# Fitting a nanobody to a bacterial NAD-binding protein

The chemical problem here is a mixed surface: a helix and neighbouring strands present hydrophobic side chains among arginines and glutamines. A binder has to cover the greasy parts without stranding polar groups that give up water on binding. The target is an NAD-binding protein from Gammaproteobacteria, possibly just one domain of it. Nothing here is measured; all structures and effects are predictions.

Target sequence: PETTALTGHTILVGYGRVGSLVGAGLKQQGQPFLVIEDADKLVARLHDEAIETIAGNAARSDILKAANVAGAARLILAIPNAFEAGQI

Starting nanobody: DVQLVESGGGLVQPGGSLRLSCAYSGSISSFLILDWYRQAPGKERELVAGIFVGIVSGADSTNYADSVKGRFTISRDSAKNTVYLQMNSLKPEDTAVYYCNAMSIEDDRVYVYWGQGTQVTVSS

Co-folded model of the target and the binder:
């Protein structure tokens, strides 16, 4: 995939229930971000929301390179189980 | 109602150290992200350091801007409702207003809170 032009951005891995809320917060903060997601429904949703998306598995080096992980400010892993426990 | 109040700023010589504190108050169940930003005159606000709260893993994840890695340390003390930014080996380029920022998620809604800022000036 083509490498993002973003630098100093947040890379958000996952756009399920937790990930989409984090994305909304990043927008409210005014932070540039992109999403890595491999689920077809979620990729389509991201495109409908006009959010820069890299479709693929974040464990793959070509996907991380396309997300410009070296130039990013941070990487957030938004997995459902970790977030559900954190809501206690 | 949630409030974030920064303190600990001031004037310091190059090479010096400061510790910023951000005290938060109000009724809130949890923060997911706790950040320090800074804004120098004529520049855009930039993320300096952040904490992603990892309650399930038992350990928080931290991140830093490249310009401050190795010099600044973010931490939190949830018993005191405080986030800290330890700033060592300060440079004139670190001169800015520093802002505390928090993100929480409650009832499928996201909330973002900002402090008023504290001035840090690094000058001989």
């Amino acid at each position: 995939p083509e490498t993002t032009a973003l630098t100093g951005h947040t890379i958000l891995v996952g756009y399920g229930r937790v990930g989409s809320l984090v994305g909304a917060g990043l927008k409210q903060q005014g932070q540039p971000f992109l999403v890595i997601e491999d689920a077809d429904k979620l990729v389509a949703r991201l495109h409908d929301e006009a959010i820069e998306t890299i479709a693929g598995n974040a464990a793959r080096s070509d996907i991380l390179k396309a997300a410009n992980v070296a130039g990013a400010a941070r990487l957030i892993l938004a997995i459902p189980n970790a977030f559900e426990a954190g809501q206690i | 109602d949630v409030q974030l109040v920064e303190s600990g700023g001031g004037l310091v010589q190059p090479g010096g150290s400061l510790r910023l504190s951000c005290a938060y108050s109000g009724s809130i169940s949890s923060f997911l992200i706790l950040d320090w930003y800074r804004q120098a005159p004529g520049k855009e606000r930039e993320l300096v350091a952040g904490i992603f709260v990892g309650i399930v893993s038992g350990a928080d994840s931290t991140n830093y801007a490249d310009s401050v890695k190795g010099r600044f340390t973010i931490s939190r003390d949830s018993a005191k409702n405080t986030v800290y930014l330890q700033m060592n080996s300060l440079k004139p380029e670190d001169t800015a207003v520093y802002y505390c920022n928090a993100m929480s998620i409650e009832d499928d809604r996201v909330y973002v809170y900002w402090g008023q800022g504290t001035q840090v000036t690094v000058s001989s």

Numbering runs sequentially along each chain, with no antibody scheme. Each candidate is built from, and compared with, the incumbent, meaning the best design so far. Mutations are always in the binder.

## CDR2 and the polar contacts

The first candidate changes glycine 50 to leucine in CDR2, and is predicted to show a large loss in affinity. Gly50 has no steady target contact, yet with leucine no reliable binding pose emerges. The position may lack room for a side chain.

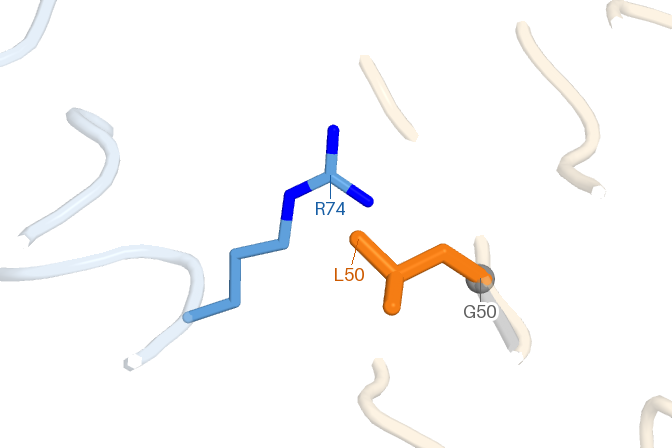
Glycine 50 to leucine near target Arg74, overlaid on the incumbent's pose, with the old residue gray, the new orange and the target's residues blue. Dashes in these pictures mark polar contacts in a single prediction; the text counts only contacts that most of the models share.

For glycine 50 to arginine, the modelled result is severely impaired binding. The pose is again uncertain. Since greasy and charged replacements fare alike, bulk or backbone strain is a likelier cause than charge alone.

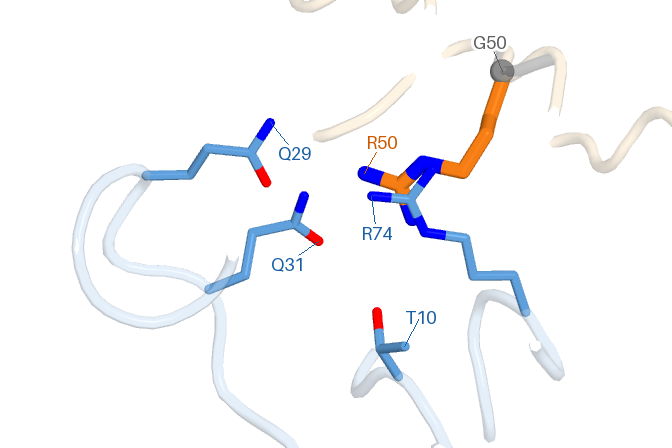
Glycine 50 to arginine, overlaid near target Gln29, Gln31 and Arg74.

The isoleucine 55 to leucine variant is expected to keep about the same affinity, and is not adopted. This CDR2 residue goes from no consistent contact to just grazing target Leu77, apparently too little to matter.

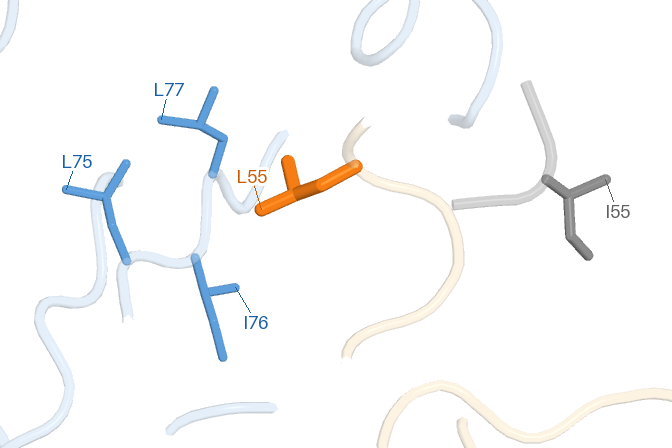
Isoleucine 55 to leucine near target Leu75, Ile76 and Leu77, overlaid on the new pose.

After isoleucine 55 to serine plus asparagine 101 to leucine, predicted binding is greatly reduced. Asn101 in CDR3 normally hydrogen-bonds to target Gln29, which leucine's side chain cannot do. The variant has no dependable pose, and this pair alone cannot tell us which mutation is responsible.

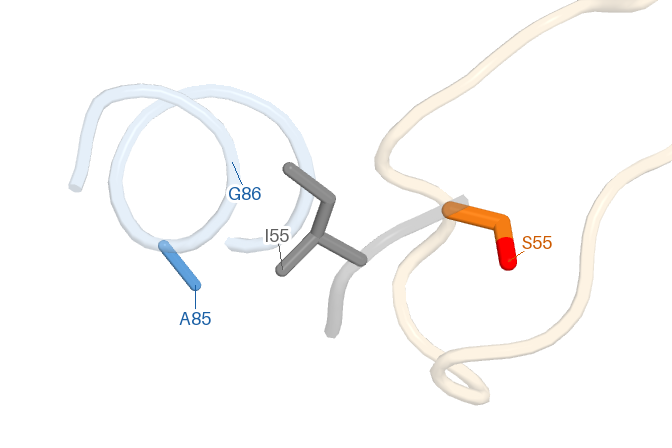
Isoleucine 55 to serine, overlaid near target Ala85 and Gly86.

With aspartate 35 to glutamate and valine 112 to asparagine, the binder should bind far less avidly. In the incumbent, CDR1's Asp35 forms a salt bridge with target Arg74, and CDR3's Val112 rests against target Gly25, Gln28 and Gln29. A longer acid or a more polar packing residue could each explain the unresolved pose.

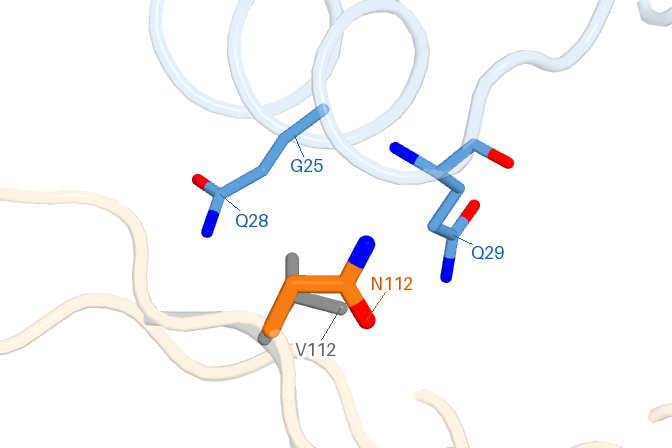
Valine 112 to asparagine, overlaid near target Gly25, Gln28 and Gln29.

Asparagine 101 to leucine alone brings a large predicted loss in affinity. This mutation is therefore enough to unsettle the complex without serine 55. Leucine is similar in size, so the missing amide partner for target Gln29 is the natural suspect.

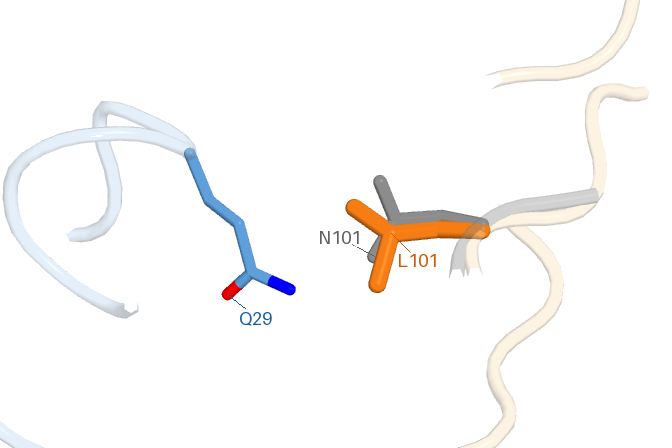
Asparagine 101 to leucine, overlaid near target Gln29.

For aspartate 35 to glutamate with aspartate 108 to glutamate, modelled binding is badly impaired. These residues pair with target Arg74 and, from CDR3, target Arg17. Both charges survive but no credible pose does, suggesting that reach matters for at least one salt bridge.

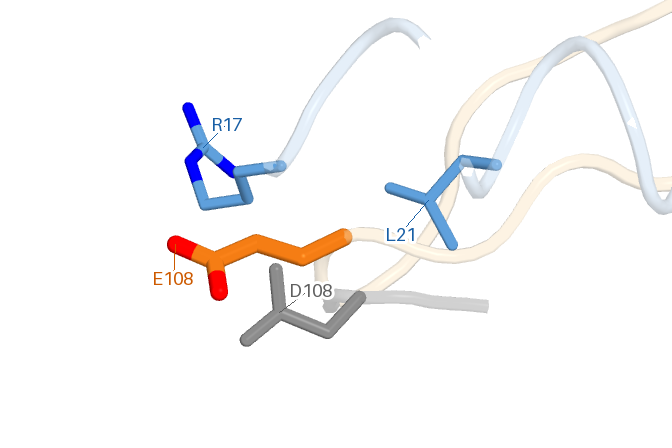
Aspartate 108 to glutamate, overlaid near target Arg17 and Leu21.

## CDR3 along the target helix

The variant combining aspartate 108 to serine and arginine 109 to lysine is predicted to lose much of its affinity. Serine cannot form the salt bridge to target Arg17, while Arg109 only brushes target Leu21 to begin with. The missing charge plausibly explains the uncertain pose, though the mutations are not separated.

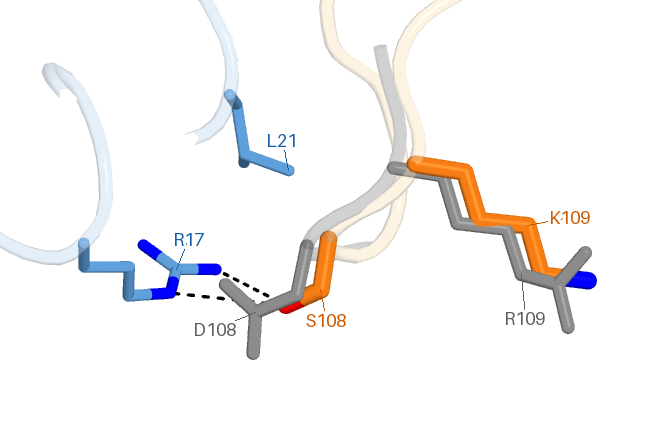
Aspartate 108 to serine and arginine 109 to lysine, with target Arg17 and Leu21.

After asparagine 101 to histidine, computed binding is sharply reduced. Histidine can hydrogen-bond, yet the binder finds no settled orientation. Taken with the leucine result, this suggests that target Gln29 needs a partner with asparagine's particular size and geometry.

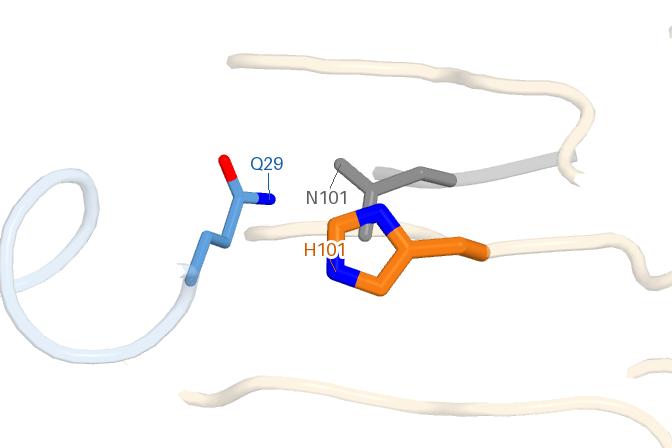
Asparagine 101 to histidine, with target Gln29.

With isoleucine 55 to leucine and methionine 103 to leucine, the binder should bind much less avidly. Met103 lies against target Gly25 in the incumbent; the variant cannot be placed reliably. Leucine 55 is neutral alone, so suspicion falls on position 103, where a branched side chain may fit the helix less well than flexible methionine.

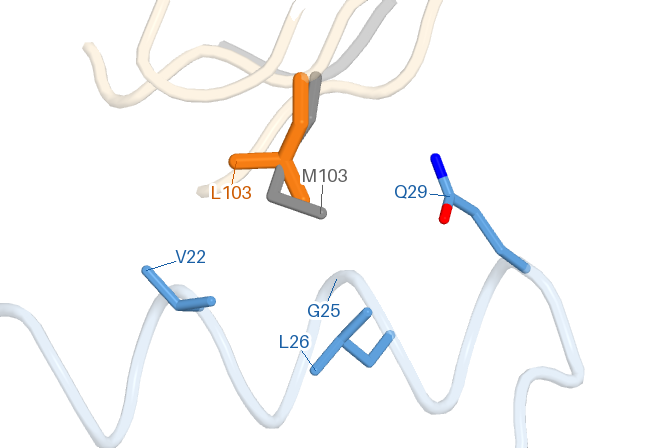
Methionine 103 to leucine, with target Val22, Gly25, Leu26 and Gln29.

Aspartate 108 to asparagine gives a plain loss in predicted affinity, though milder than the preceding ones. The amide keeps aspartate's shape without its charge, and the pose becomes doubtful. That argues for a true salt bridge to target Arg17.

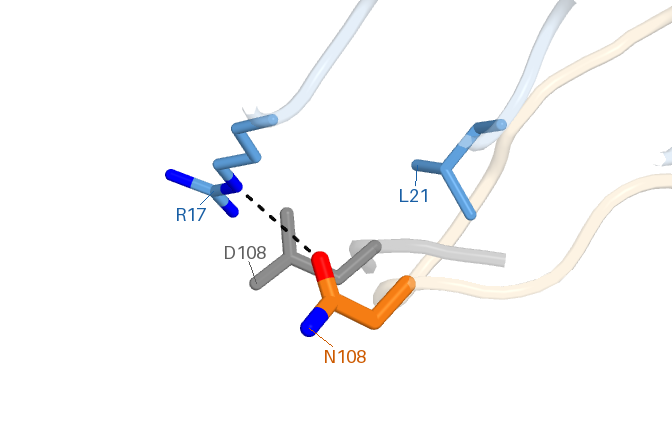
Aspartate 108 to asparagine, with target Arg17 and Leu21.

For valine 110 to methionine, the modelled outcome is heavily impaired binding. Val110 sits against target Ala24 and Gly25, whose small size lets the loop approach the helix closely. Methionine yields no convincing pose, perhaps because it is too long for that gap.

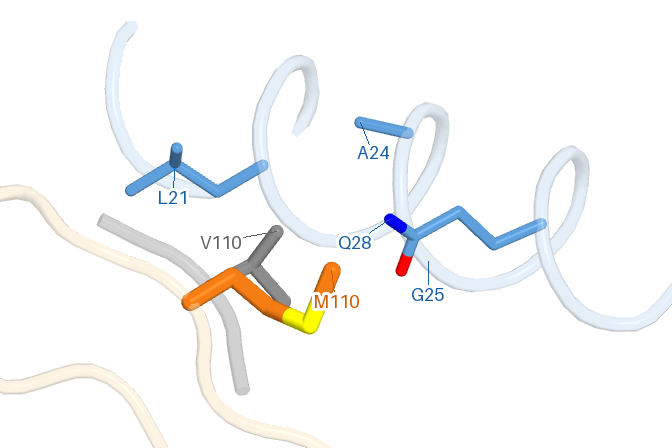
Valine 110 to methionine, with target Leu21, Ala24, Gly25 and Gln28.

## CDR1 and the CDR3 loop

The aspartate 35 to glycine variant is expected to lose affinity heavily. It removes the carboxylate that pairs with target Arg74, and the binder's placement becomes uncertain. The lost salt bridge is the simplest explanation, although glycine may also loosen the local structure.

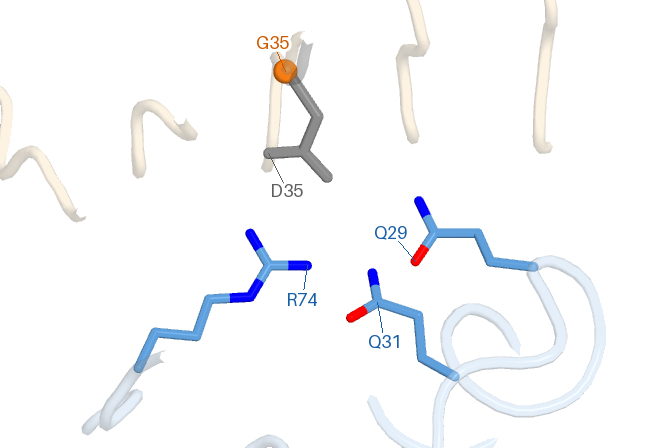
Aspartate 35 to glycine, overlaid near target Gln29, Gln31 and Arg74.

After leucine 32 to asparagine plus arginine 109 to proline, predicted binding is greatly reduced. The original residues only skim target Val22 and Leu21 respectively, so their contacts hardly explain the absence of a trustworthy pose. Either mutation might alter its loop's shape.

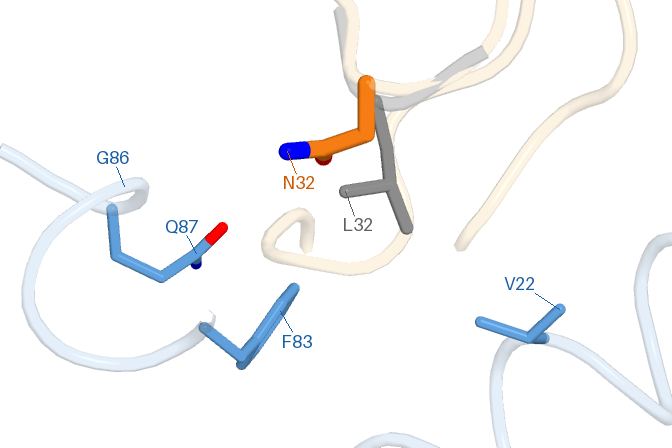
Leucine 32 to asparagine, overlaid near target Val22, Phe83, Gly86 and Gln87.

With valine 110 to leucine, the binder should bind far less avidly. Valine's snug contact with target Ala24 and Gly25 gives way to an ill-defined complex. As with methionine, extra length seems to be the trouble.

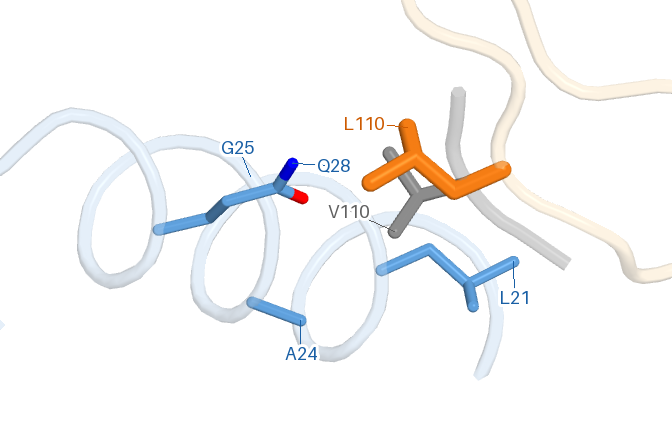
Valine 110 to leucine, with target Leu21, Ala24, Gly25 and Gln28.

Valine 110 to proline brings a large predicted gain in affinity, and this candidate becomes the incumbent. Proline keeps the contacts with target Ala24 and Gly25, reaches Leu21, and adds a backbone hydrogen bond to Gln28. That bond would use its carbonyl, since proline has no amide hydrogen. Elsewhere, binder Leu32 now packs against target Val22, and binder Val56 against target Val18 and Ile79. The compact ring probably fits where longer side chains cannot, while holding the loop in a favorable shape.

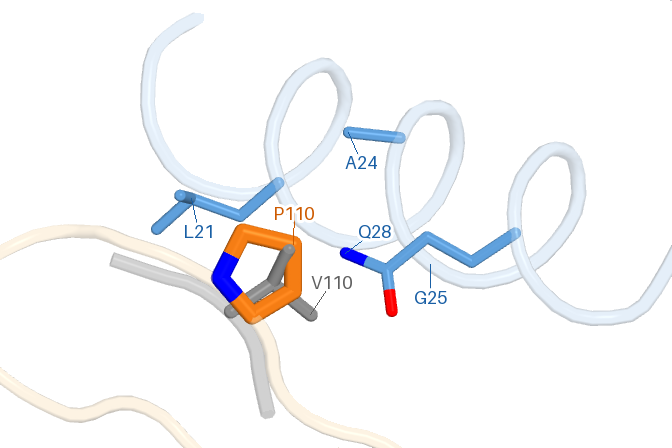
Valine 110 to proline, with target Leu21, Ala24, Gly25 and Gln28.

## The strand surface around target Ile76

On the Pro110 background, phenylalanine 52 to leucine in CDR2 plainly impairs modelled binding, and is dropped. The aromatic ring spans target Val18, Ile76 and Ala78, whereas leucine holds no steady contact. Binder Ile33 gains packing against target Arg74, but binder Leu32, Tyr37 and Leu47 lose theirs against target Val22, Gln31 and Arg74 respectively. The broad ring seems to help seat the whole interface.

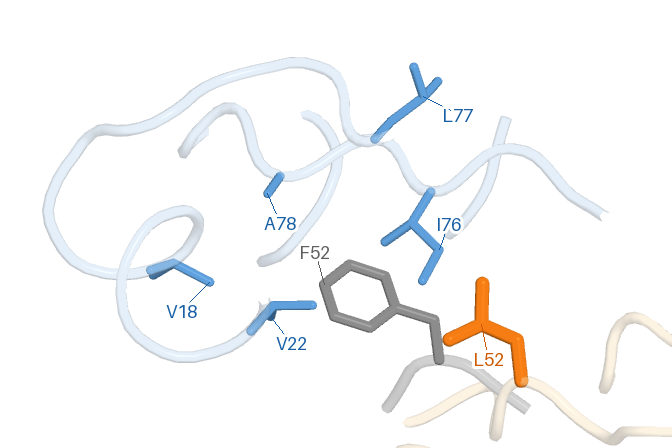
Phenylalanine 52 to leucine, with target Val18, Val22, Ile76, Leu77 and Ala78.

The variant with isoleucine 33 to leucine and isoleucine 105 to valine is predicted to gain affinity clearly, and becomes the incumbent. In CDR1, Ile33 only grazes target Val22, Arg74 and Ile76, while leucine packs properly against Ile76. In CDR3, the smaller Val105 keeps its contact with target Leu21, though binder Pro110 loses that contact. Better hydrophobic fit at 33 is a reasonable guess, but neither mutation is tested alone.

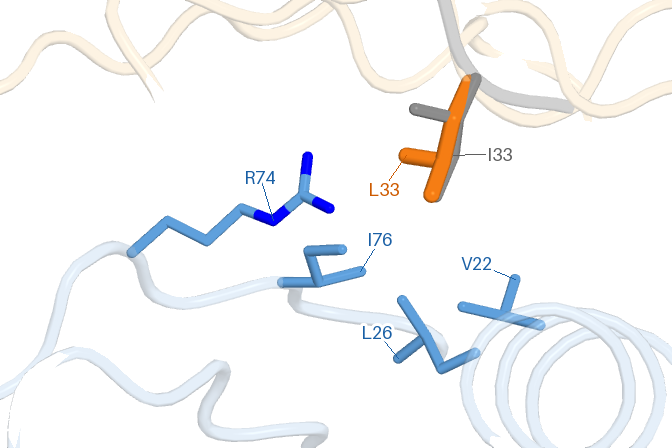
Isoleucine 33 to leucine, with target Val22, Leu26, Arg74 and Ile76.

## What this target wants

The best design overall carries isoleucine 33 to leucine, isoleucine 105 to valine and valine 110 to proline. It is predicted to bind far better than the starting nanobody, with moderate confidence in the modelled interface.

Final sequence: DVQLVESGGGLVQPGGSLRLSCAYSGSISSFLLLDWYRQAPGKERELVAGIFVGIVSGADSTNYADSVKGRFTISRDSAKNTVYLQMNSLKPEDTAVYYCNAMSVEDDRPYVYWGQGTQVTVSS

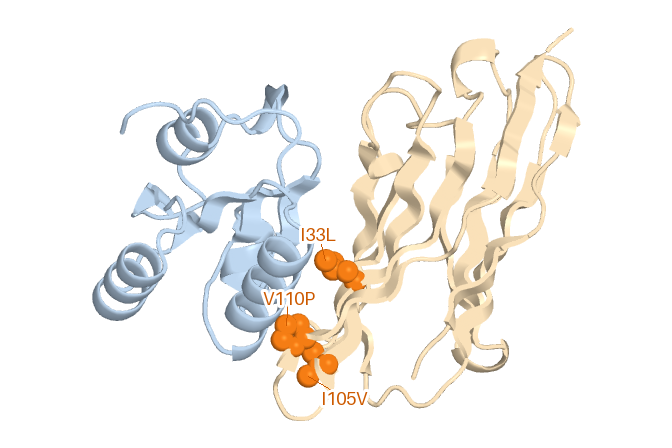
The final complex, with the target pale blue, the binder pale orange and the mutated side chains as orange spheres.

The predictions favor short, well-placed polar partners: binder Asp35 for target Arg74, Asp108 for target Arg17, and Asn101 for target Gln29. Framework residues support them, with Leu47 and Asn63 against target Arg74 and Tyr37 against target Gln31.

Along the target helix, they favor closely fitted nonpolar side chains: compact Pro110 over Ala24 and Gly25, flexible Met103 across Val22, Gly25 and Leu26, and binder Leu32, Val105 and Val112 alongside. The hydrophobic patch around target Val18, Ile76 and Ile79 suits aromatic Phe52, flanked by binder Leu33 and Val56.

The changes to avoid, on these predictions, are bulk at binder position 50, longer side chains at 110, a smaller aliphatic residue at 52, and removal of either aspartate's charge or the Asn101 amide. Even swaps that look conservative deserve caution, because this surface appears to care about shape as much as chemical class.